The target is an Apea-like HEPN domain-containing protein.

Target sequence: MNGAIFRQLNIPVELATEFLAVFSRMEYALKSTEFADGGPARVDPAWDRFANHIHERFTQLEDEHLAEAAKFLLEQRPRKQVLRDGRLQFVEQELEQGQRSTQQLLKMVRTVRNNLFHGGKYSPDGEVELGRNEHLIAASLEILKQCRRLHEGVLNSYER

Starting nanobody (VHH), numbered sequentially along the chain: EVQVVESGGGLVQPGGSLRLSCAASGFASFSHFDVLGWYRQAPGNQHERVAIIFGRWYRNYPDSVKGRFTISRDNAKNTGYLQMNSLKSEDTAVYYCATVSDEPGQPGYIYWGQGTQVTVSS

Backbone model:
Amino acid sequence: MNGAIFRQLNIPVELATEFLAVFSRMEYALKSTEFADGGPARVDPAWDRFANHIHERFTQLEDEHLAEAAKFLLEQRPRKQVLRDGRLQFVEQELEQGQRSTQQLLKMVRTVRNNLFHGGKYSPDGEVELGRNEHLIAASLEILKQCRRLHEGVLNSYER
Amino acid sequence: EVQVVESGGGLVQPGGSLRLSCAASGFASFSHFDVLGWYRQAPGNQHERVAIIFGRWYRNYPDSVKGRFTISRDNAKNTGYLQMNSLKSEDTAVYYCATVSDEPGQPGYIYWGQGTQVTVSS
């Protein structure tokens, strides 16, 4: 397969592939550290606990590219998939009151993954802007790469 | 009124170079020029993107032009550029620049220029 599905989404194959690989490896890293939630029947990555744990260090990073990526994700937020009147729709997300910015950012990154991975091949609103899906993926990848290095256990598990 | 104007096209021999310019005007502030893309269309073909730039950090090119074309921007002049080197006959097309403004009344609207012809021939 030569990446035809990523071309339908107007996303470069290499970028989409890297994002999905990095995201998947990050989930494993969380689940193999203290950032695992669940019980005997299942385990889930504890994204919110991780985000809040690293928040102070994340906000102290001085990187202009990271700052631009974060601003984009928070101001031009990915839409989330919902079911309305029996149909799949994409709706705007509101920022939740009281959440720290790092938690909000990682929620946006997960929304981007869900839209790409779970069959979000078309969004009328996503095709209105020049390169929007590509921008969302590129910004999300930058956020993940910066976050993974802010916890030694997660980084070690990620790199193993 | 926001306007986008391309310039710098022309006739060039294979192996030559051209630099295209994309001048945007009518913005309330030059800082609104966040996304810039270059597209081309040859006769009988669908248009294709040959470069995109987001902010100051992200650039991307298709394999057909990677290594030969370079997109850049000068925010102080509200102008984008496409440097085209090692031109080939298959690069012959009308080249268009596109930008997105986040103006309050027209969020996400794409502004297209009218195009500039590039012809690569012996």

All structures and effects on binding described here are computed, not measured.

The first variant carries Y58V in the binder's CDR2, and its predicted affinity is far lower than that of the starting design. The tyrosine lies against target L15, E134 and A138 and hydrogen-bonds to E134. With valine, no reliable binding arrangement emerges. A short, branched side chain probably cannot span this surface, and it has no hydroxyl to offer the glutamate. The starting design remains the incumbent, the best design so far.

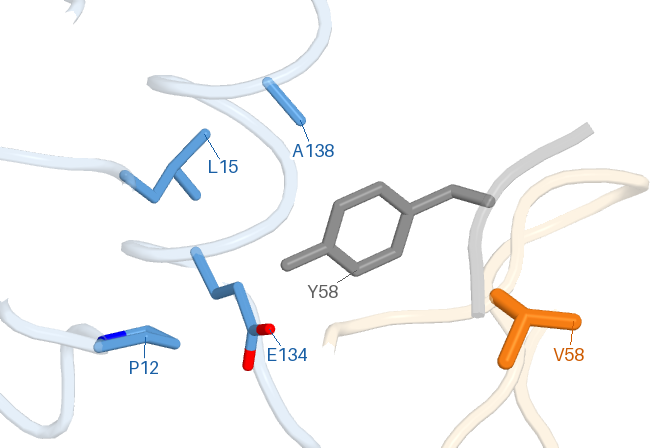
Y58V laid onto the incumbent's pose, with the old side chain in gray, the new one in orange and target P12, L15, E134 and A138 in blue. Each close-up shows one of several predicted models, with close polar atoms joined by dashes; the discussion ignores those that don't recur across predictions.

With T99L in CDR3, the modelled interaction gets much weaker. The threonine only grazes target L130, yet the leucine variant cannot be placed on the target with any certainty. So marginal a contact does not explain the loss; the threonine may matter to the shape of its own loop.

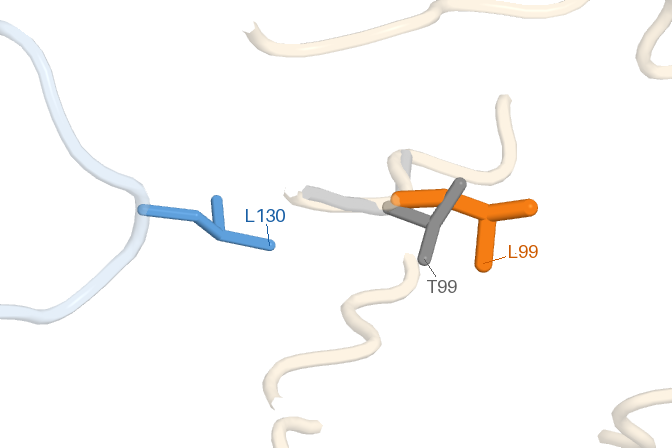
T99L laid onto the incumbent's pose, beside target L130.

G108L, also in CDR3, leaves predicted affinity about the same. Glycine makes glancing contact with target V128 and E129, whereas leucine rests against E129, and binder D102 gains a hydrogen bond to target Q76. The added contacts bring no evident benefit, and the change is not kept.

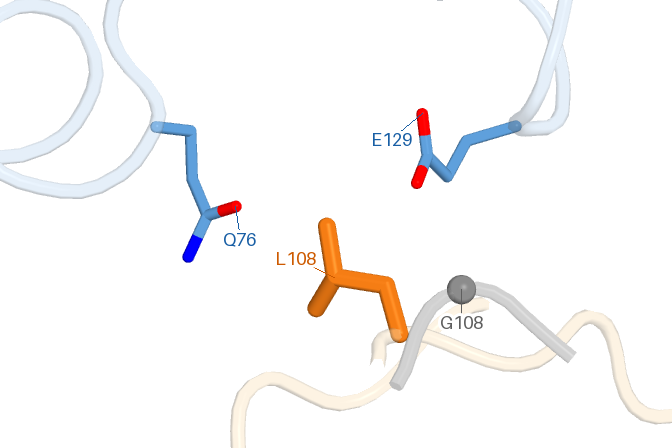
G108L with target Q76 and E129.

I52P in CDR2 lowers predicted affinity sharply. The isoleucine just brushes target G131 and E134, and with proline there is no dependable model of the complex. Proline lacks an amide hydrogen and restricts the backbone, so it may distort the stretch leading to binder F54, W57 and Y58, all of which meet the target.

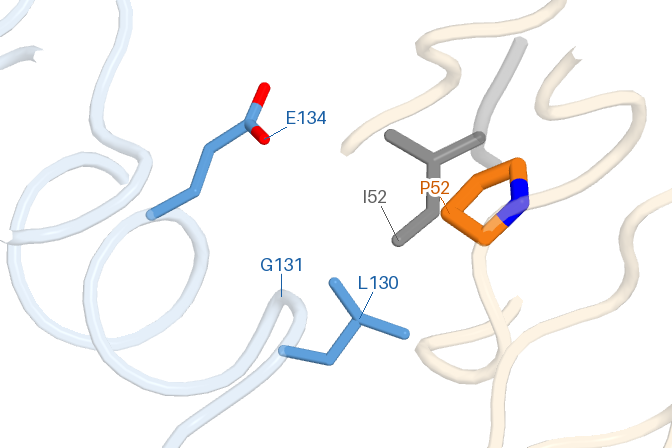
I52P near target L130, G131 and E134.

The CDR2 change R56L makes little difference to the modelled interaction. Arginine forms salt bridges with target E64 and E68. Leucine instead lies against both residues and preserves the backbone hydrogen bond to E68. The positive charge thus appears dispensable, perhaps because ion pairs must repay the cost of shedding water. The incumbent keeps its arginine.

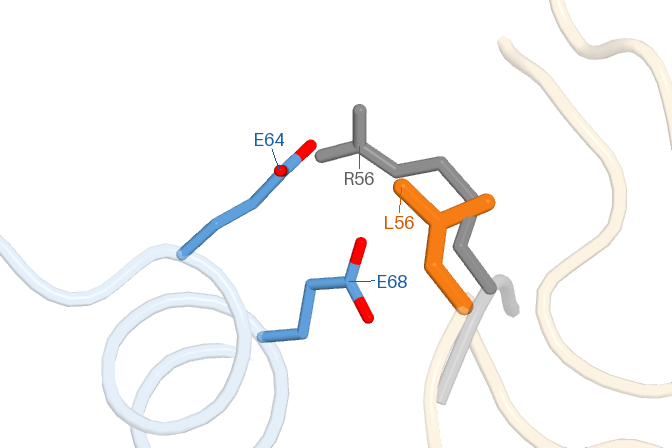
R56L with target E64 and E68.

Predicted affinity is far lower for W57M, at the next position. The tryptophan contacts target H65, E68 and A138, bridging helical segments that are distant in sequence, while the methionine variant finds no convincing placement. Hydrophobicity alone seems insufficient: a flexible chain is a poor substitute for a broad, rigid indole.

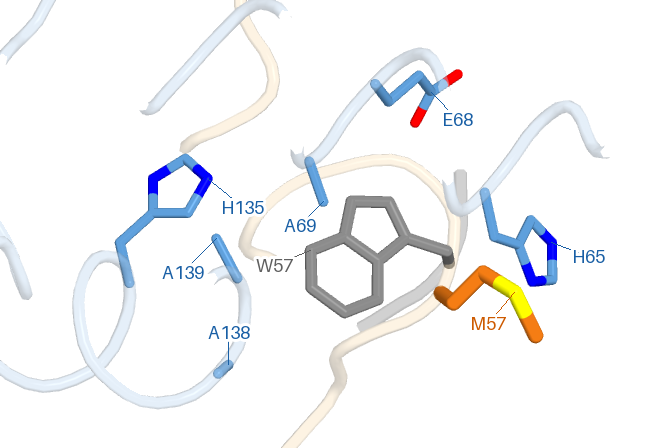
W57M laid onto the incumbent's pose, among target H65, E68, A69, H135, A138 and A139.

F54N, again in CDR2, greatly weakens the modelled interaction. The phenyl ring sits against target E134 and H135, and with asparagine the binder's position becomes uncertain. A small polar amide probably cannot cover the same patch of helix. Even charged and polar residues offer surfaces to a ring, here the methylenes of glutamate and the imidazole of histidine.

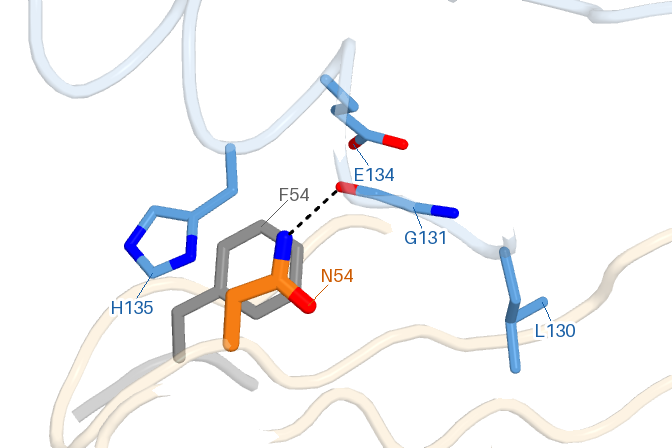
F54N with target L130, G131, E134 and H135.

For Y58N, predicted affinity is much lower. In place of the tyrosine's fit against target L15, E134 and A138, there is no trustworthy bound arrangement. Asparagine can donate hydrogen bonds, yet it fares as poorly as valine, which suggests that this position needs the reach and surface of a ring.

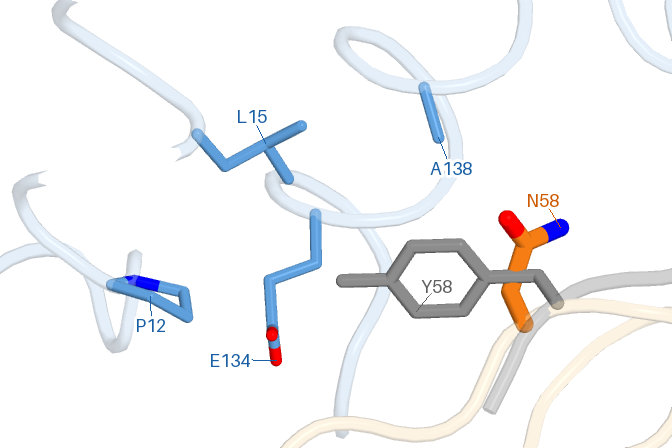
Y58N with target P12, L15, E134 and A138.

D34Y in CDR1 gives higher predicted affinity, and this variant becomes the incumbent. Neither the aspartate nor the tyrosine holds a consistent contact with the target at this stage, so the contacts do not explain the gain. One possibility is that removing a negative charge eases the approach to a site rich in glutamates.

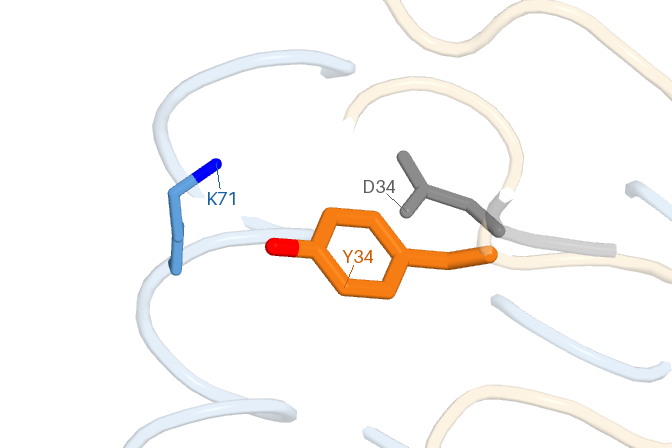
D34Y with target K71.

On the new incumbent, N60Y in CDR2 makes the modelled interaction far weaker. Asparagine lightly touches target P12 and E134, and the tyrosine variant has no well-defined position on the target. There may be too little room for a ring here: a light contact need not mean that empty space is available.

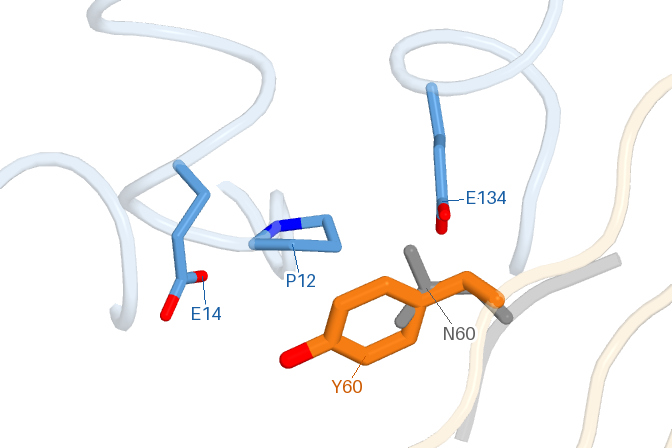
N60Y near target P12, E14 and E134.

G37N in CDR1 lowers predicted affinity. Asparagine, like glycine, scarcely reaches target L130, but other contacts shift. Binder I52 settles against target E134, and binder F54 gains target A138 while losing G131. The added side chain may disturb the seating of CDR2 without supplying a useful contact of its own.

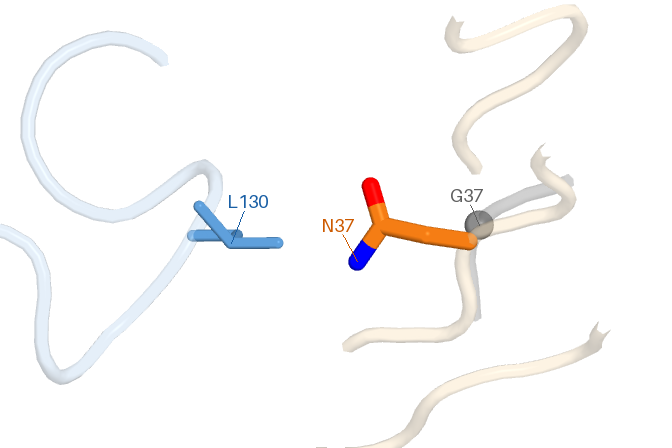
G37N beside target L130.

With G37A, predicted affinity is essentially unchanged. The methyl group makes real contact with target L130, which glycine only skims. A very small nonpolar group seems to be tolerated without adding much, and the incumbent retains glycine.

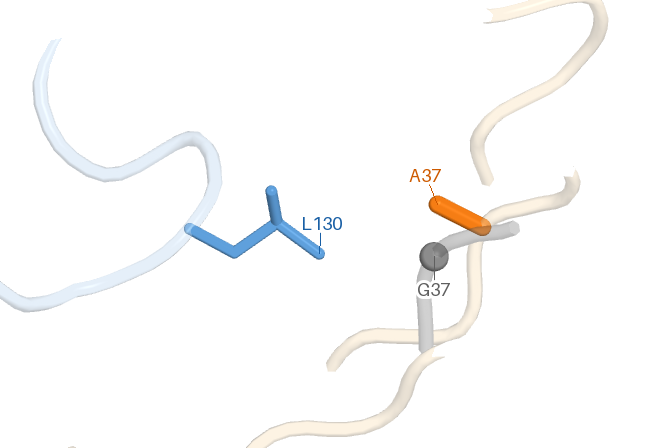
G37A beside target L130.

R56T strengthens the modelled interaction and joins D34Y in the incumbent. Before the change, arginine forms a salt bridge with target E64, lies against E68 and makes a backbone hydrogen bond to it. Threonine gives up the salt bridge, keeps the E68 contacts and adds a side-chain hydrogen bond to that glutamate. Binder Y34 also comes to rest on target H135. Since leucine was neutral here, albeit before D34Y, the gain plausibly owes more to the short hydroxyl-bearing side chain than to the mere removal of arginine.

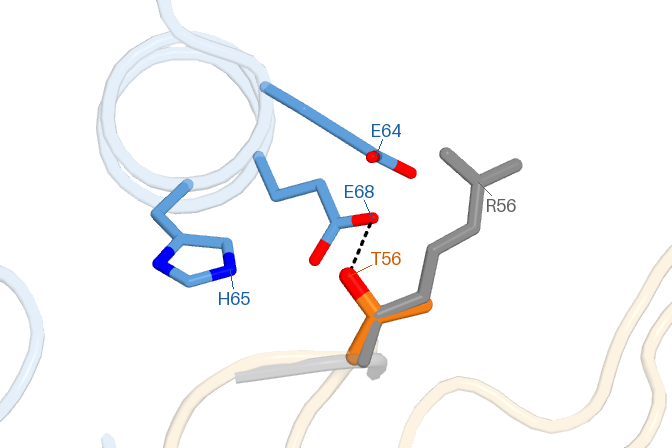
R56T with target E64, H65 and E68.

Predicted affinity falls steeply with G37Y. Unlike glycine, the tyrosine presses against target L130 and hydrogen-bonds to its backbone. However, binder V35 and V100 lose their hold on L130, and binder T56 loses its close packing with target E68. The ring apparently wins its contacts by displacing others. Alanine, asparagine and tyrosine together suggest a penalty that grows with size at this position.

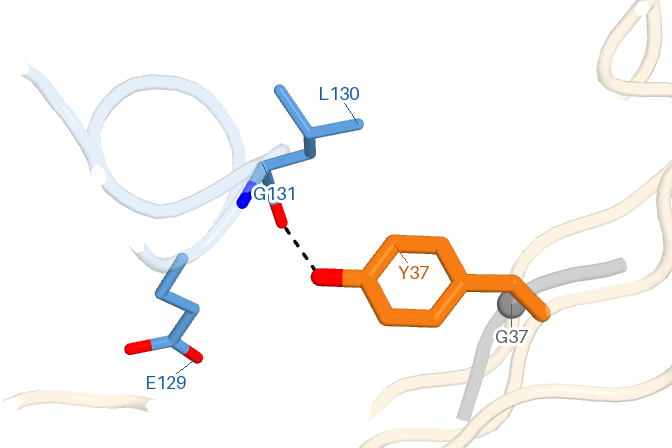
G37Y with target E129, L130 and G131.

The modelled interaction gets weaker with Y58W. Tryptophan still covers target L15 and A138, but loses the tyrosine's packing and hydrogen bond with E134. Binder N60 also loses a hydrogen bond to E134, while binder W57 gains one to target E68. An aromatic ring seems enough to preserve a bound arrangement, which valine and asparagine did not, but of the residues tried only tyrosine is seen to engage E134.

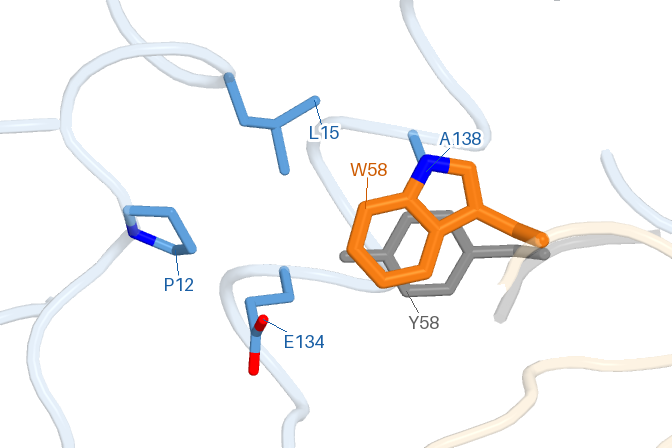
Y58W with target P12, L15, E134 and A138.

G55L in CDR2 yields lower predicted affinity. Where glycine hardly meets target E68, leucine contacts E68, H135 and A139. Its neighbours give ground: binder F54 loses target G131, binder W57 loses target A139, and the hydrogen bond from binder N60 to target E134 disappears. Glycine probably leaves the room, or permits the turn, that seats the surrounding rings.

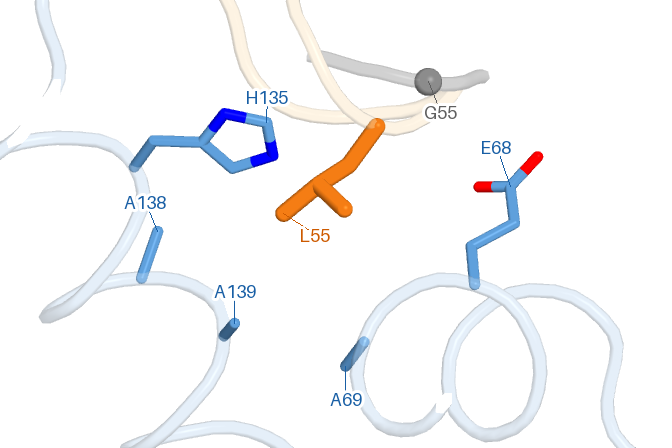
G55L among target E68, A69, H135, A138 and A139.

With I110T in CDR3, predicted affinity is higher, and the change is carried forward alongside D34Y+R56T. Isoleucine lies against target E129 and L130, whereas threonine hydrogen-bonds to the backbone of V128 and L130. Target E129 also gains a hydrogen bond from binder Y34 and contact with binder V100, although binder N60 loses its bond to target E134. Loops often leave backbone groups unpaired, and a small hydroxyl-bearing residue appears well suited to this one.

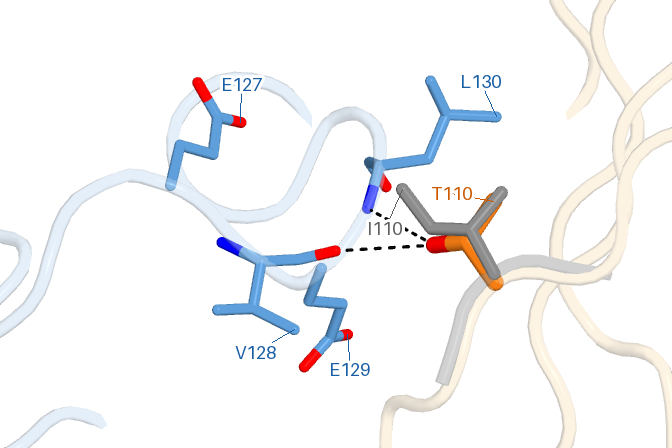
I110T with target E127, V128, E129 and L130.

T110Y weakens the modelled interaction, so threonine stays. Tyrosine leans on target V128 and L130 without bonding to their backbone, and binder Y34 and V100 lose their links to target E129. Binder I52 gains contact with L130 and binder N60 recovers its bond to target E134, but these evidently do not compensate. A hydroxyl at the far end of a ring is probably misplaced for the role that threonine plays.

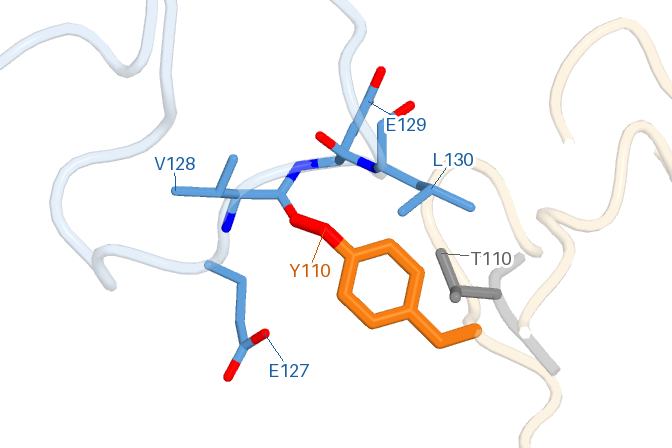
T110Y with target E127, V128, E129 and L130.

The best design overall is D34Y+R56T+I110T. Its predicted affinity is far higher than that of the starting nanobody, although confidence in the modelled interface is only moderate.

Final sequence: EVQVVESGGGLVQPGGSLRLSCAASGFASFSHFYVLGWYRQAPGNQHERVAIIFGTWYRNYPDSVKGRFTISRDNAKNTGYLQMNSLKSEDTAVYYCATVSDEPGQPGYTYWGQGTQVTVSS

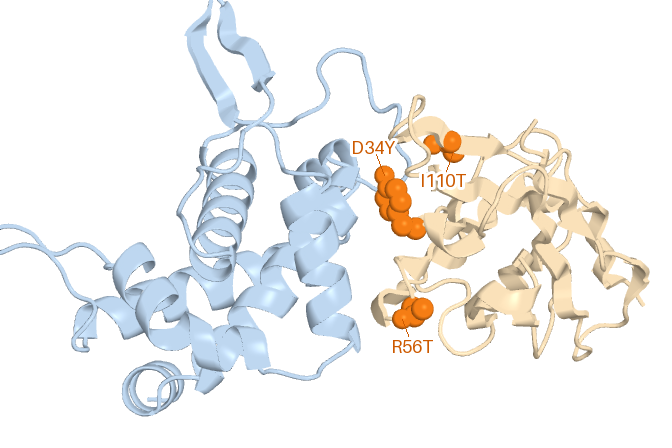
The whole final complex, with the target in pale blue, the binder in pale orange and the side chains of D34Y+R56T+I110T as orange spheres.

Against the target's helices, the predictions favor a cluster of aromatic residues in CDR2. Binder F54 covers target E134 and H135 along with the nearby loop residue G131. Binder W57 spans target H65, E68, A138, A139 and E142, and binder Y58 lies on target L15 and A138 while hydrogen-bonding to E134. Every replacement tried at these positions lowers predicted affinity. Binder R49 adds a salt bridge to E134, and binder V35, Y39 and V100 give target L130 a largely nonpolar surround, though these residues were never varied.

Around this core, the predictions favor uncharged hydrogen-bonding side chains of suitable length: threonine at binder position 56 for target E68, threonine at 110 for the backbone of target V128 and L130, and tyrosine at 34, which in the final model meets target F72 and H135 and bonds to E129. Although the site is acidic, position 56 does not appear to need a positive charge. Binder D102 remains close to the like-charged target E75, with an untested effect.

The predictions disfavor replacing the CDR2 aromatics, proline at binder position 52, leucine at 55 or 99, tyrosine at 60 or 110, and the side chains larger than alanine tried at 37. They favor leaving lightly touching positions compact, since added bulk there tends to bring no benefit or to cost contacts that the binder already makes.